The target is NirD, the small subunit of nitrite reductase, from the bacterium Shewanella; the chain shown may be only one domain of it. In cells, this enzyme reduces nitrite to ammonia.

Target sequence: MNWTQVCEKEALPEGAGVAAWLGSRPVAIFNLGRRGLYALDNRCPATGVSLLARGQVCEFAGELYVCSPLYKQHFHLTTGECLEDTELNAIPIAVKADAAGVWLAGEGA

The binder is an antibody Fv, made of a heavy and a light variable domain. Residues are numbered sequentially along each chain as shown, not by an antibody scheme.

Starting sequence: VH: EVQLVESGGGLVQPDGSLRLSCAVSGYSKGFKSQLNWIRQTPGKGLEWVASVYRRNIAAYNPSVKGRITISRDGSKNTFYLQMNSLRAEDTAVYYCAKNYGDPELGGFDVWGQGTLVTVSS VL: DIQLTQSPSSLSASVGDRVTITCRASKSVSNEYMSFLNWYQQKPGRAPKLLIYAGSKLQSGVPSRFSGSGSGTHFTLTISSLQPEDFATYYCQQDDDYPYTFGQGTKVEIK

Predicted starting complex, target first:
């Protein structure tokens, strides 16, 4: 699994999504502090528009979701599963942070 | 075309319980929308009660939380509203309704005919 | 909770009149992408019928004399030329945040 550094930790304020690039791929990164670090492809499955980083994070039944700011679909931050429609899943991307920065899996460039 | 049919309304005593049902039919693919219950009274008008998503993940109006449970029958397209500890203010016509959502969020685009719940005092 | 207040509470009008109903929200129901405000028509003994969603989008099968406009906290429903079948009660409703809420209604009566 190839890891690409995409930003410093300081670029990820707690509680909000941040858009980043993995090569040409837009990625939404969510730093939720003690609740974890998550990433999804930033493109909303329903529209193709790069907007999930602008969504609000919410919780249902102990699970974390992001709510699309356009059509209010809820995407699970770990699995990408949509609450509303099994055909509209977001794409999860592996993410980690260390002393050197924040890393996304993929695009070995 | 999607159709919604409510049943289970009737007269109930204070502190009693009642379960409403909503049957969903007429769709060409799996039901994609969230299912909602809305009630209407002359005094309070239209009030959203609850919504249910897949796997019985639900949202509730704070006014009914703890007394009312929305659910979906496992593999079927029948939805329930379990109402407990009923009070006079719960007297209303109860509608089930679906959101427009393919893929756009819209309002409640299909409604049932409603079922009357009367809580005698 | 987001409170919706409609104005007027009732009005009398003649066939052919232009009718405008307003809905004021206690906080914005819009973001940079869209508005989360819907309009319904309800006749006695019937369930509400969706007319307008997303602030301004016309529901399929609804006549084009109905239109919605506005953003943020102020929205309007307009009937450009009132028809006999348009005498009803009209409601706004927001789906931006839980709990979803409705306006108190505007009754449109024949003059």
């Amino acid at each position: 699994m190839n890891w690409t550094q995409v930003c410093e930790k300081e670029a990820l304020p707690e509680g909000a999504g941040v858009a980043a690039w993995l090569g040409s791929r837009p990625v939404a990164i969510f730093n939720l502090g003690r609740r974890g670090l998550y990433a999804l492809d930033n493109r909303c499955p329903a529209t193709g528009v790069s907007l999930l980083a602008r969504g609000q994070v919410c919780e249902f039944a102990g699970e974390l979701y992001v709510c699309s700011p356009l059509y209010k679909q809820h995407f699970h931050l770990t699995t990408g599963e949509c609450l509303e429609d099994t055909e509209l899943n977001a794409i999860p991307i592996a993410v980690k942070a260390d002393a050197a920065g924040v890393w996304l899996a993929g695009e070995g460039a | 075309e999607v159709q919604l049919v409510e049943s289970g309304g009737g007269l109930v005593q204070p502190d009693g319980s009642l379960r409403l049902s909503c049957a969903v039919s007429g769709y060409s693919k799996g039901f994609k929308s969230q299912l909602n219950w809305i009630r209407q009274t002359p005094g309070k008008g239209l009030e959203w009660v609850a919504s249910v998503y897949r796997r019985n993940i639900a949202a509730y109006n704070p006014s009914v939380k703890g007394r009312i449970t929305i659910s979906r029958d496992g593999s079927k397209n029948t939805f329930y509203l379990q109402m407990n500890s009923l009070r006079a203010e719960d007297t209303a016509v109860y509608y089930c309704a679906k959101n427009y959502g393919d893929p756009e969020l819209g309002g409640f685009d299909v409604w049932g005919q409603g079922t009357l719940v009367t809580v005698s005092s | 909770d987001i409170q919706l207040t409609q104005s007027p509470s009732s009005l009398s009008a003649s066939v052919g009149d232009r009718v405008t109903i307003t809905c004021r929200a206690s906080k914005s129901v819009s973001n940079e992408y869209m508005s989360f405000l819907n309009w319904y028509q309800q006749k006695p003994g019937r369930a509400p019928k969706l007319l307008i969603y997303a602030g301004s989008k016309l529901q399929s099968g609804v006549p084009s004399r109905f239109s919605g406009s506005g953003s943020g906290t102020h929205f309007t429903l307009t009937i450009s030329s009132l028809q006999p079948e348009d005498f009803a009660t009209y409601y706004c409703q927001q789906d931006d945040d839980y709990p979803y809420t409705f306006g108190q209604g505007t009754k449109v009566e024949i003059k």

All structures and outcomes here are predicted, and nothing has been measured, so whether any of these designs really binds is unknown.

The site on the target joins two kinds of surface. One is a greasy, partly basic patch: L51, R54, F60 and the run P69, L70, Y71, K72. The other is an acidic loop around E81 to T86. In the starting model, the light chain covers the first surface with CDR-L1 and CDR-L3, while heavy CDR-H1 and CDR-H2 face the acidic loop. Heavy CDR-H3 lies over target Y71 and its neighbors. Each step below tests one or more substitutions on the parent sequence, meaning the best design so far.

## Step 1: heavy L105V, light Y33W, light D96T

Relative to the parent sequence, heavy L105V, light Y33W and light D96T together seem to strongly disfavor predicted complex formation with the target. The parent stays as it is. Before the change, heavy L105 in CDR-H3 packs against target Y71 and K72, light Y33 in CDR-L1 covers target L51, P69 and L70, and light D96 in CDR-L3 forms a salt bridge and a backbone hydrogen bond with target K72. Afterwards, the model places none of the three reliably. Threonine has no charge to offer the lysine, which may contribute, but the three effects cannot be separated.

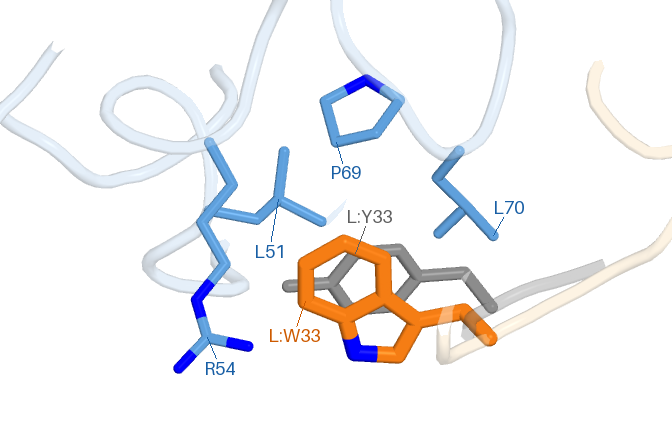
Light Y33W, with the old side chain in gray, the new one in orange and target residues L51, R54, P69 and L70 in blue. Only one of the repeated predictions is pictured each time, with dashes for its possible hydrogen bonds; some don't hold up in repeat predictions, and the text doesn't count them.

## Step 2: heavy E104G, light F36W

Carrying heavy E104G and light F36W, the binder is, in relation to the parent sequence, predicted to be impaired in binding. Neither substitution is kept. Heavy E104, in CDR-H3, packs on target Y71, and glycine, lacking a side chain, only grazes it. Light W36, in CDR-L1, still covers target L70 and K72, as F36 did. Nearby, heavy P103 loses its backbone hydrogen bond to target Q73, and heavy L105 loses its packing on K72. The missing side chain at 104 may matter, though tryptophan's extra bulk could also play a part.

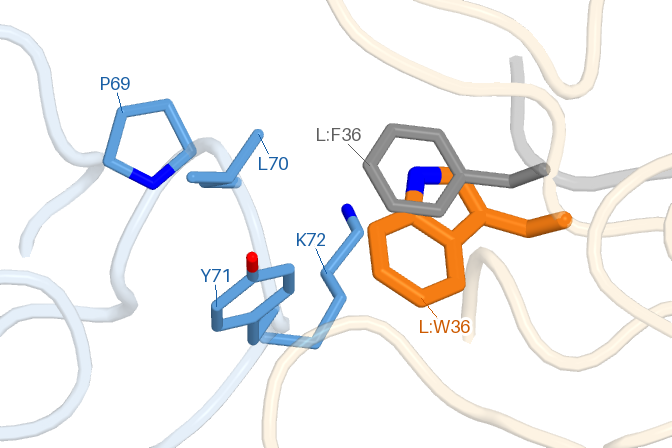
Light F36W beside target residues P69, L70, Y71 and K72.

## Step 3: light D95N

For the light D95N variant, predicted binding to the target probably deteriorates sharply, and the parent sequence carries on without it. Light D95 sits in CDR-L3 and makes only a slight contact with target K72. In the variant, the model gives N95 no dependable position. Asparagine is close to aspartate in size but has no negative charge, so the likely loss is charge attraction toward the lysine, which can act without close contact.

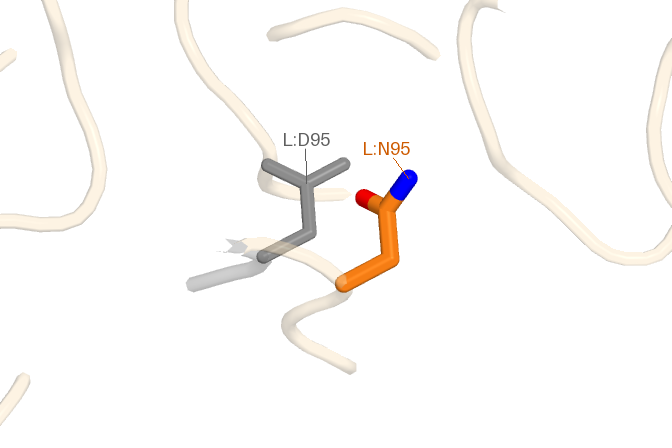
Light D95N, with no target residue close enough to be drawn.

## Step 4: heavy K32S, heavy Y53F

Relative to the parent sequence, heavy K32S with heavy Y53F seems to favor predicted complex formation with the target, and both substitutions are carried forward. Heavy K32, in CDR-H1, forms salt bridges with target D85 and E87; S32 makes only light contact with E84, D85 and T86. Heavy Y53, in CDR-H2, packs on target H74, L83 and E84. F53 keeps L83 and E84 and exchanges H74 for F60. Phenylalanine, without tyrosine's hydroxyl, may suit the greasy F60 and L83 better. The pair was tested together, so neither substitution can claim the gain, but the lost salt bridges are evidently not essential in the model.

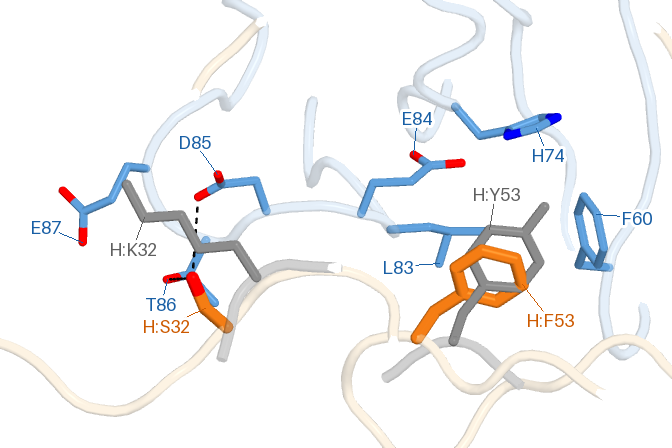
Heavy Y53F and K32S near target residues F60, H74, L83, E84, D85, T86 and E87.

## Step 5: heavy K29R

Carrying heavy K29R, the binder is, in relation to the parent sequence, predicted to be impaired in binding, so K29 remains. This CDR-H1 residue has no lasting contact with the target either as lysine or as arginine, and both side chains are positively charged. The contacts therefore offer no explanation.

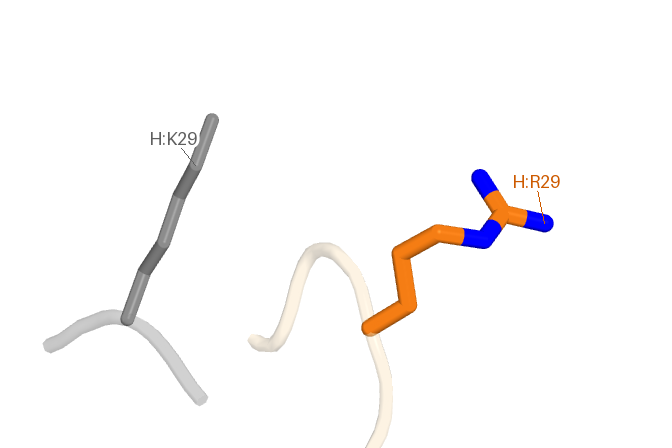
Heavy K29R, with the old binder laid onto the new pose and no target residue close enough to be drawn.

## Step 6: heavy L105A

For the heavy L105A variant, predicted binding to the target probably deteriorates, and L105 is retained. In CDR-H3, this leucine packs on target Y71 and K72. Alanine keeps no lasting contact with the target, and the neighboring heavy P103 also loses its backbone hydrogen bond to target Q73. The simplest inference is that alanine is too small to fill the space leucine occupies. Here the position is tested alone, which step 1 did not do.

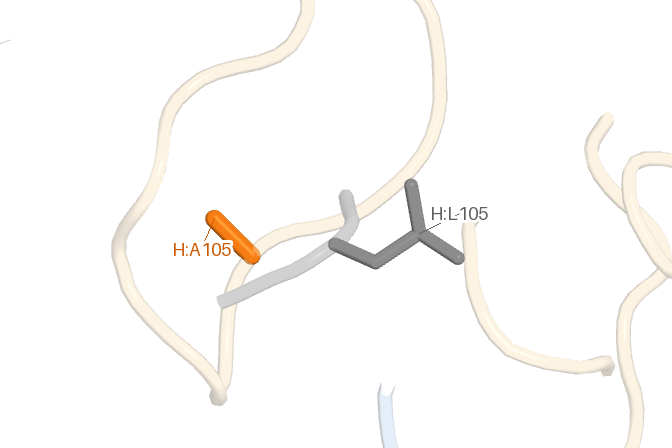
Heavy L105A, with the old binder laid onto the new pose and no target residue close enough to be drawn.

## Step 7: heavy E104L, light D95Q

Relative to the parent sequence, heavy E104L with light D95Q seems to strongly disfavor predicted complex formation with the target. The parent is unchanged. Heavy L104 still packs on target Y71, as E104 did. Light Q95 loses the faint contact D95 had with target K72. Elsewhere, heavy I57 comes away from target F60 and heavy P103 from A46, while light Y98 gains packing on F60. As with D95N, the substitution at light 95 removes a negative charge near the lysine, a plausible cause, although E104L may share the blame.

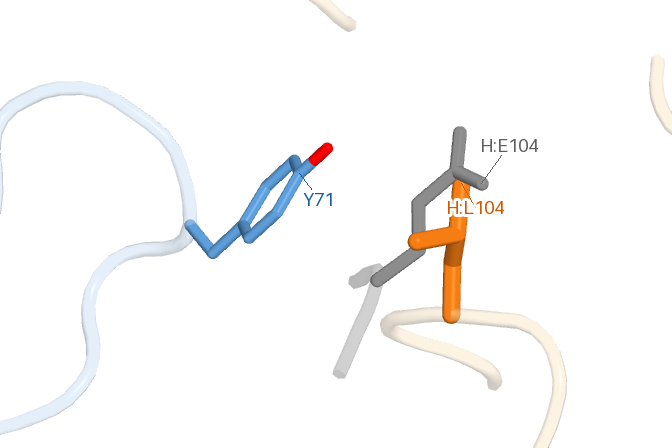
Heavy E104L beside target residue Y71.

## Step 8: light M34Q

Carrying light M34Q, the binder is, in relation to the parent sequence, predicted to be improved in binding, and Q34 joins the parent. Light M34, in CDR-L1, packs on target L70 and Y71. Q34 keeps the L70 contact, gives up Y71, and adds a hydrogen bond from its side chain to the backbone of L70. Glutamine's polar amide can make such a bond where methionine's side chain is poorly suited to it, which probably accounts for the gain. Nothing else is substituted, so the improvement belongs to this position.

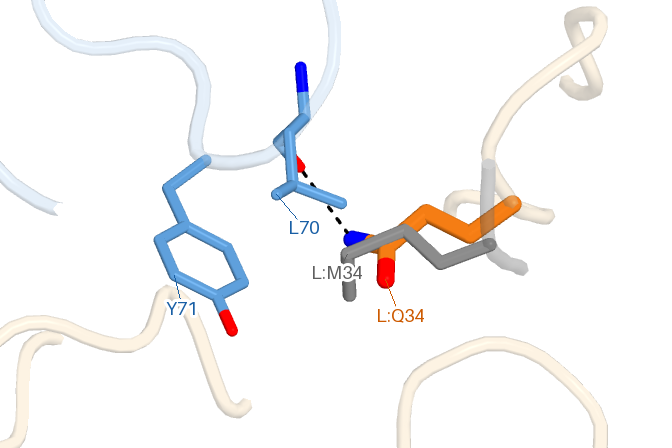
Light M34Q beside target residues L70 and Y71.

## Step 9: heavy S33G, heavy R55K, light Y33R

For the variant with heavy S33G, heavy R55K and light Y33R, predicted binding to the target probably deteriorates sharply, and none of the three is kept. In CDR-H1, S33 grazes target E84 and D85, and G33 has no lasting contact. In CDR-H2, K55 keeps the salt bridge of R55 with target E81. The largest rearrangement is at light Y33, which packs on target L51, R54, P69 and L70 and hydrogen-bonds to R54. R33 retains only L70 from that set, adding packing and a hydrogen bond to Y71. Placing a positive charge near the target's own R54 may be unfavorable, but the three substitutions are not separated.

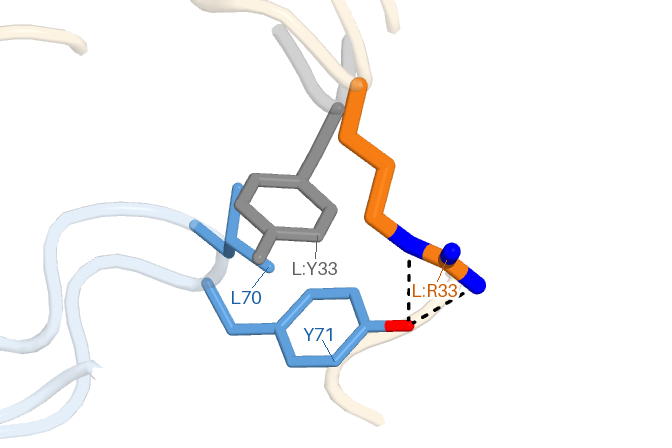
Light Y33R with target residues L70 and Y71, the old binder laid onto the new pose.

## Step 10: heavy G101Q

Relative to the parent sequence, heavy G101Q seems to strongly disfavor predicted complex formation with the target, so G101 stays. Glycine at this CDR-H3 position has no lasting contact. Q101 gains a side-chain hydrogen bond to the backbone of target Y71, yet contacts disappear elsewhere: heavy F53 leaves target F60, and heavy R54 loses hydrogen bonds to L83 and N89. The bulkier residue may disturb how the rest of the heavy chain settles, at a cost one new bond does not repay.

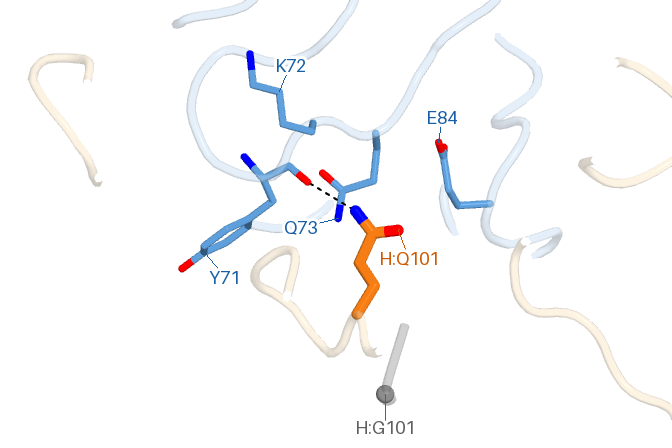
Heavy G101Q near target residues Y71, K72, Q73 and E84, with the old binder laid onto the new pose.

## Step 11: light F36I

Carrying light F36I, the binder is, in relation to the parent sequence, predicted to be strongly impaired in binding. F36 is retained. This CDR-L1 phenylalanine packs on target L70 and K72, whereas I36 reaches only K72. Light D95 gains a backbone hydrogen bond to K72, but heavy R54 loses bonds to target L83 and N89, and heavy Y100 loses one to the backbone of Y71. Isoleucine is greasy but lacks a flat aromatic ring, so the ring itself is probably part of what this spot needs.

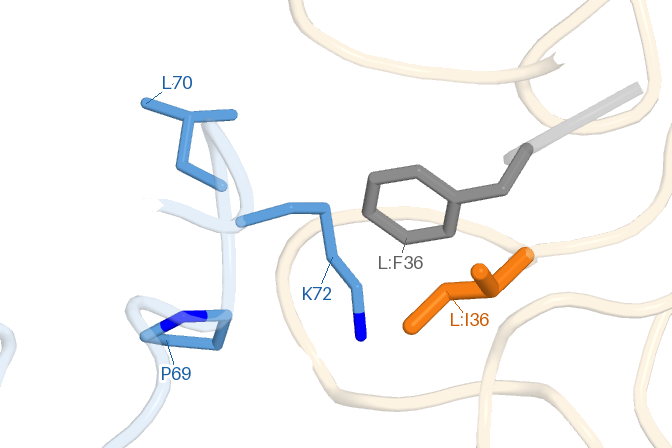
Light F36I beside target residues P69, L70 and K72.

## Step 12: heavy S33Y, heavy P103K

For the variant with heavy S33Y and heavy P103K, predicted binding to the target probably improves, and both substitutions enter the parent sequence. In CDR-H1, S33 only grazes target E84 and D85; Y33 packs on E84 and T86 and forms a backbone-to-backbone hydrogen bond with E84. In CDR-H3, K103 keeps the packing of P103 on target A46 and its backbone hydrogen bond to Q73, but swaps Y71 for L88. Tyrosine's larger surface may explain its fuller contact with the acidic loop. How the gain divides between the two is unknown.

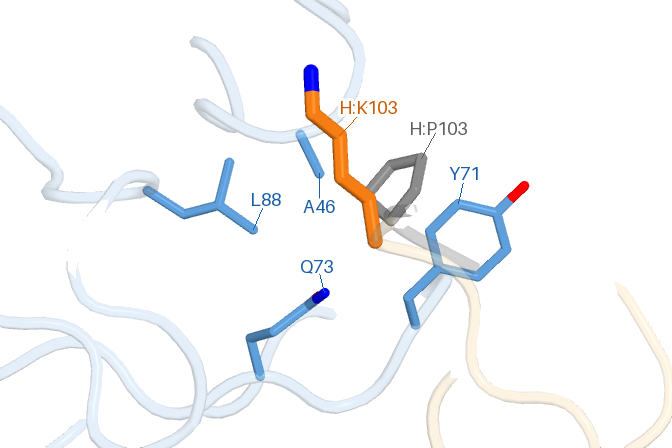
Heavy P103K near target residues A46, Y71, Q73 and L88.

## Step 13: heavy R54Q, heavy I57V

Relative to the parent sequence, heavy R54Q with heavy I57V seems to disfavor predicted complex formation with the target, and neither is adopted. In CDR-H2, R54 forms a salt bridge with target E81 and a side-chain hydrogen bond to the backbone of C82. Q54 gives up both, bonding instead to the backbone of T86 and packing on E84, D85 and T86. V57 still packs on target F60 and L83, as I57 did. The lost charge pairing or valine's smaller size could be responsible; this pair cannot say which.

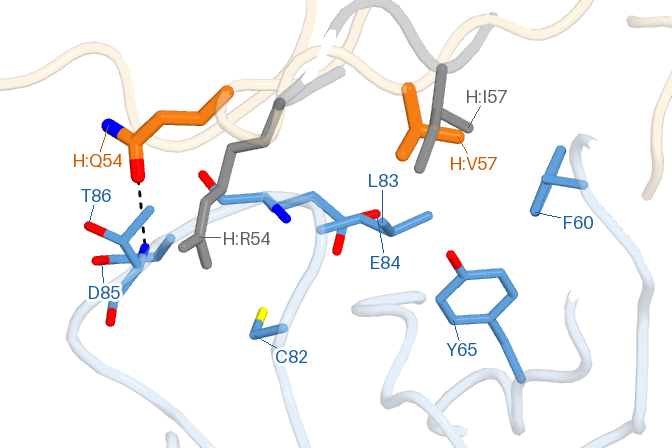
Heavy R54Q and I57V near target residues F60, Y65, C82, L83, E84, D85 and T86.

## Step 14: heavy F31G, heavy R54Q, heavy G106M

Carrying heavy F31G, heavy R54Q and heavy G106M, the binder is, in relation to the parent sequence, predicted to be improved in binding, and all three are carried forward. Q54 again loses the salt bridge to target E81, but its side chain now hydrogen-bonds to T86 and to the backbone of E84 and T86. In CDR-H1, G31 barely meets E84 and D85, while its neighbor S32 gains hydrogen bonds to Q73 and D85. M106, in CDR-H3, has no lasting contact, as G106 had none. Glutamine's hydrogen bonds may offset the lost charge, so R54Q is tolerable in this setting, but the credit remains shared.

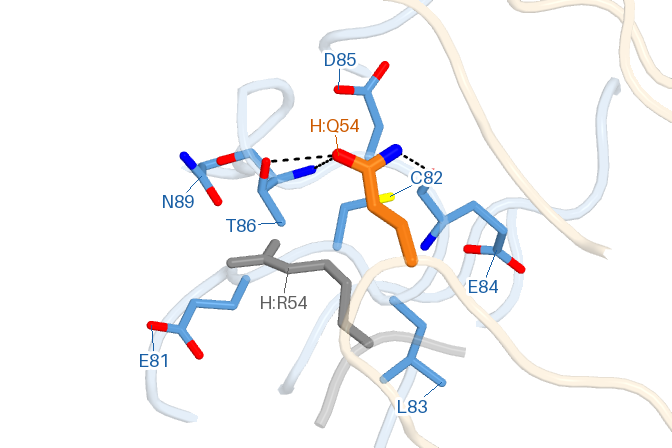
Heavy R54Q near target residues E81, C82, L83, E84, D85, T86 and N89.

## Step 15: heavy Y100K

For the heavy Y100K variant, predicted binding to the target probably deteriorates sharply, and Y100 is kept. This CDR-H3 tyrosine packs on target Q73 and E84 and hydrogen-bonds through its side chain to the backbone of Y71. K100 makes no lasting contact, and heavy S32 also loses its contacts with Q73, E84 and D85. Lysine's charge might seem suited to E84, but it apparently does not replace tyrosine's broad aromatic surface.

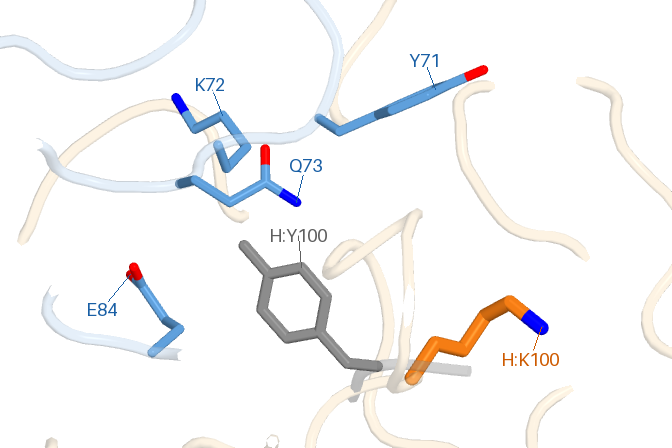
Heavy Y100K near target residues Y71, K72, Q73 and E84.

## Step 16: heavy G101Q

Relative to the parent sequence, heavy G101Q, tried again in the changed background, seems to leave predicted complex formation with the target about unaffected. It is not adopted. Q101 has no lasting contact this time. Heavy S32 loses its contacts with target Q73, E84 and D85, while heavy Q54 gains packing on E81 and L83 and a bond to the backbone of C82. These gains and losses may roughly cancel. Compared with step 10, the effect of this substitution clearly depends on its surroundings in the model.

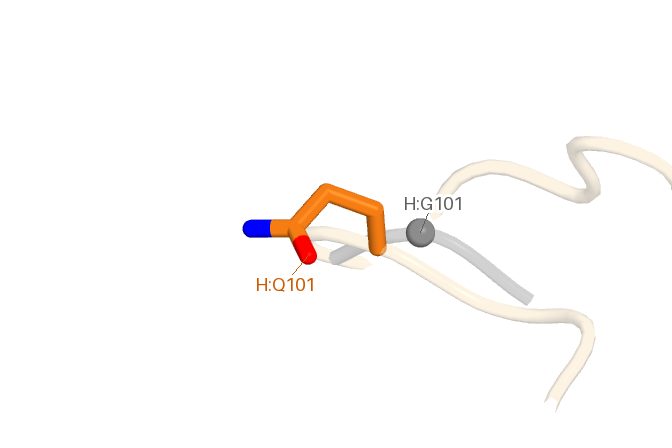
Heavy G101Q in the later background, with no target residue close enough to be drawn.

## The resulting design

The best design is the one from step 14, predicted to bind far better than the starting sequence. It carries heavy F31G, K32S, S33Y, Y53F, R54Q, P103K and G106M, and light M34Q.

Final sequence: VH: EVQLVESGGGLVQPDGSLRLSCAVSGYSKGGSYQLNWIRQTPGKGLEWVASVFQRNIAAYNPSVKGRITISRDGSKNTFYLQMNSLRAEDTAVYYCAKNYGDKELMGFDVWGQGTLVTVSS VL: DIQLTQSPSSLSASVGDRVTITCRASKSVSNEYQSFLNWYQQKPGRAPKLLIYAGSKLQSGVPSRFSGSGSGTHFTLTISSLQPEDFATYYCQQDDDYPYTFGQGTKVEIK

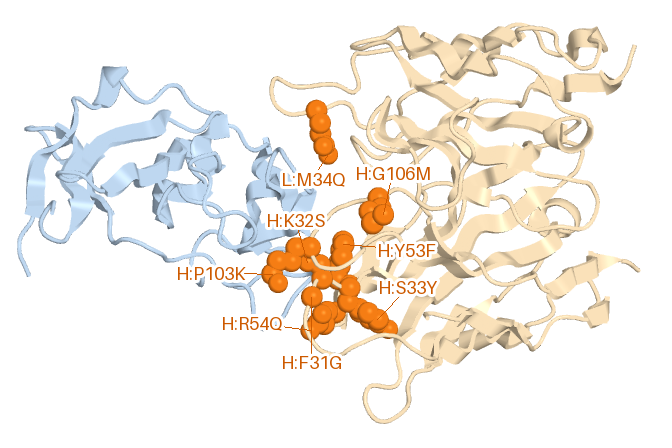
The whole final complex, with the target in pale blue, the binder in pale orange and the side chains that differ from the start as orange spheres.

## What this target wants from a binder

Around target K72, the predictions favor acidic light-chain residues. D95 is the better supported, since removing its charge alone is costly; D96 pairs directly with the lysine, but was tested only in a group. Over target L70, they favor phenylalanine at light 36 and a polar glutamine at light 34. Tyrosine at light 33 looks worth keeping, though both replacements came in mixed sets.

In CDR-H3, the predictions favor a tyrosine at heavy 100 and a leucine at heavy 105, each supported by a single substitution. Heavy E104 is best left alone, with less certainty.

Along the acidic loop, more positive charge is not automatically better. The predictions accept serine at heavy 32, phenylalanine at 53 and tyrosine at 33, and glutamine at 54 in the right company, while heavy R55 still pairs with target E81. These gains came in combinations, so the individual contributions remain open.

What to avoid is trimming the side chains that fill the greasy patch, neutralizing the acids near K72, or judging a residue by its contacts alone: heavy K29R touches nothing and is still predicted to hurt.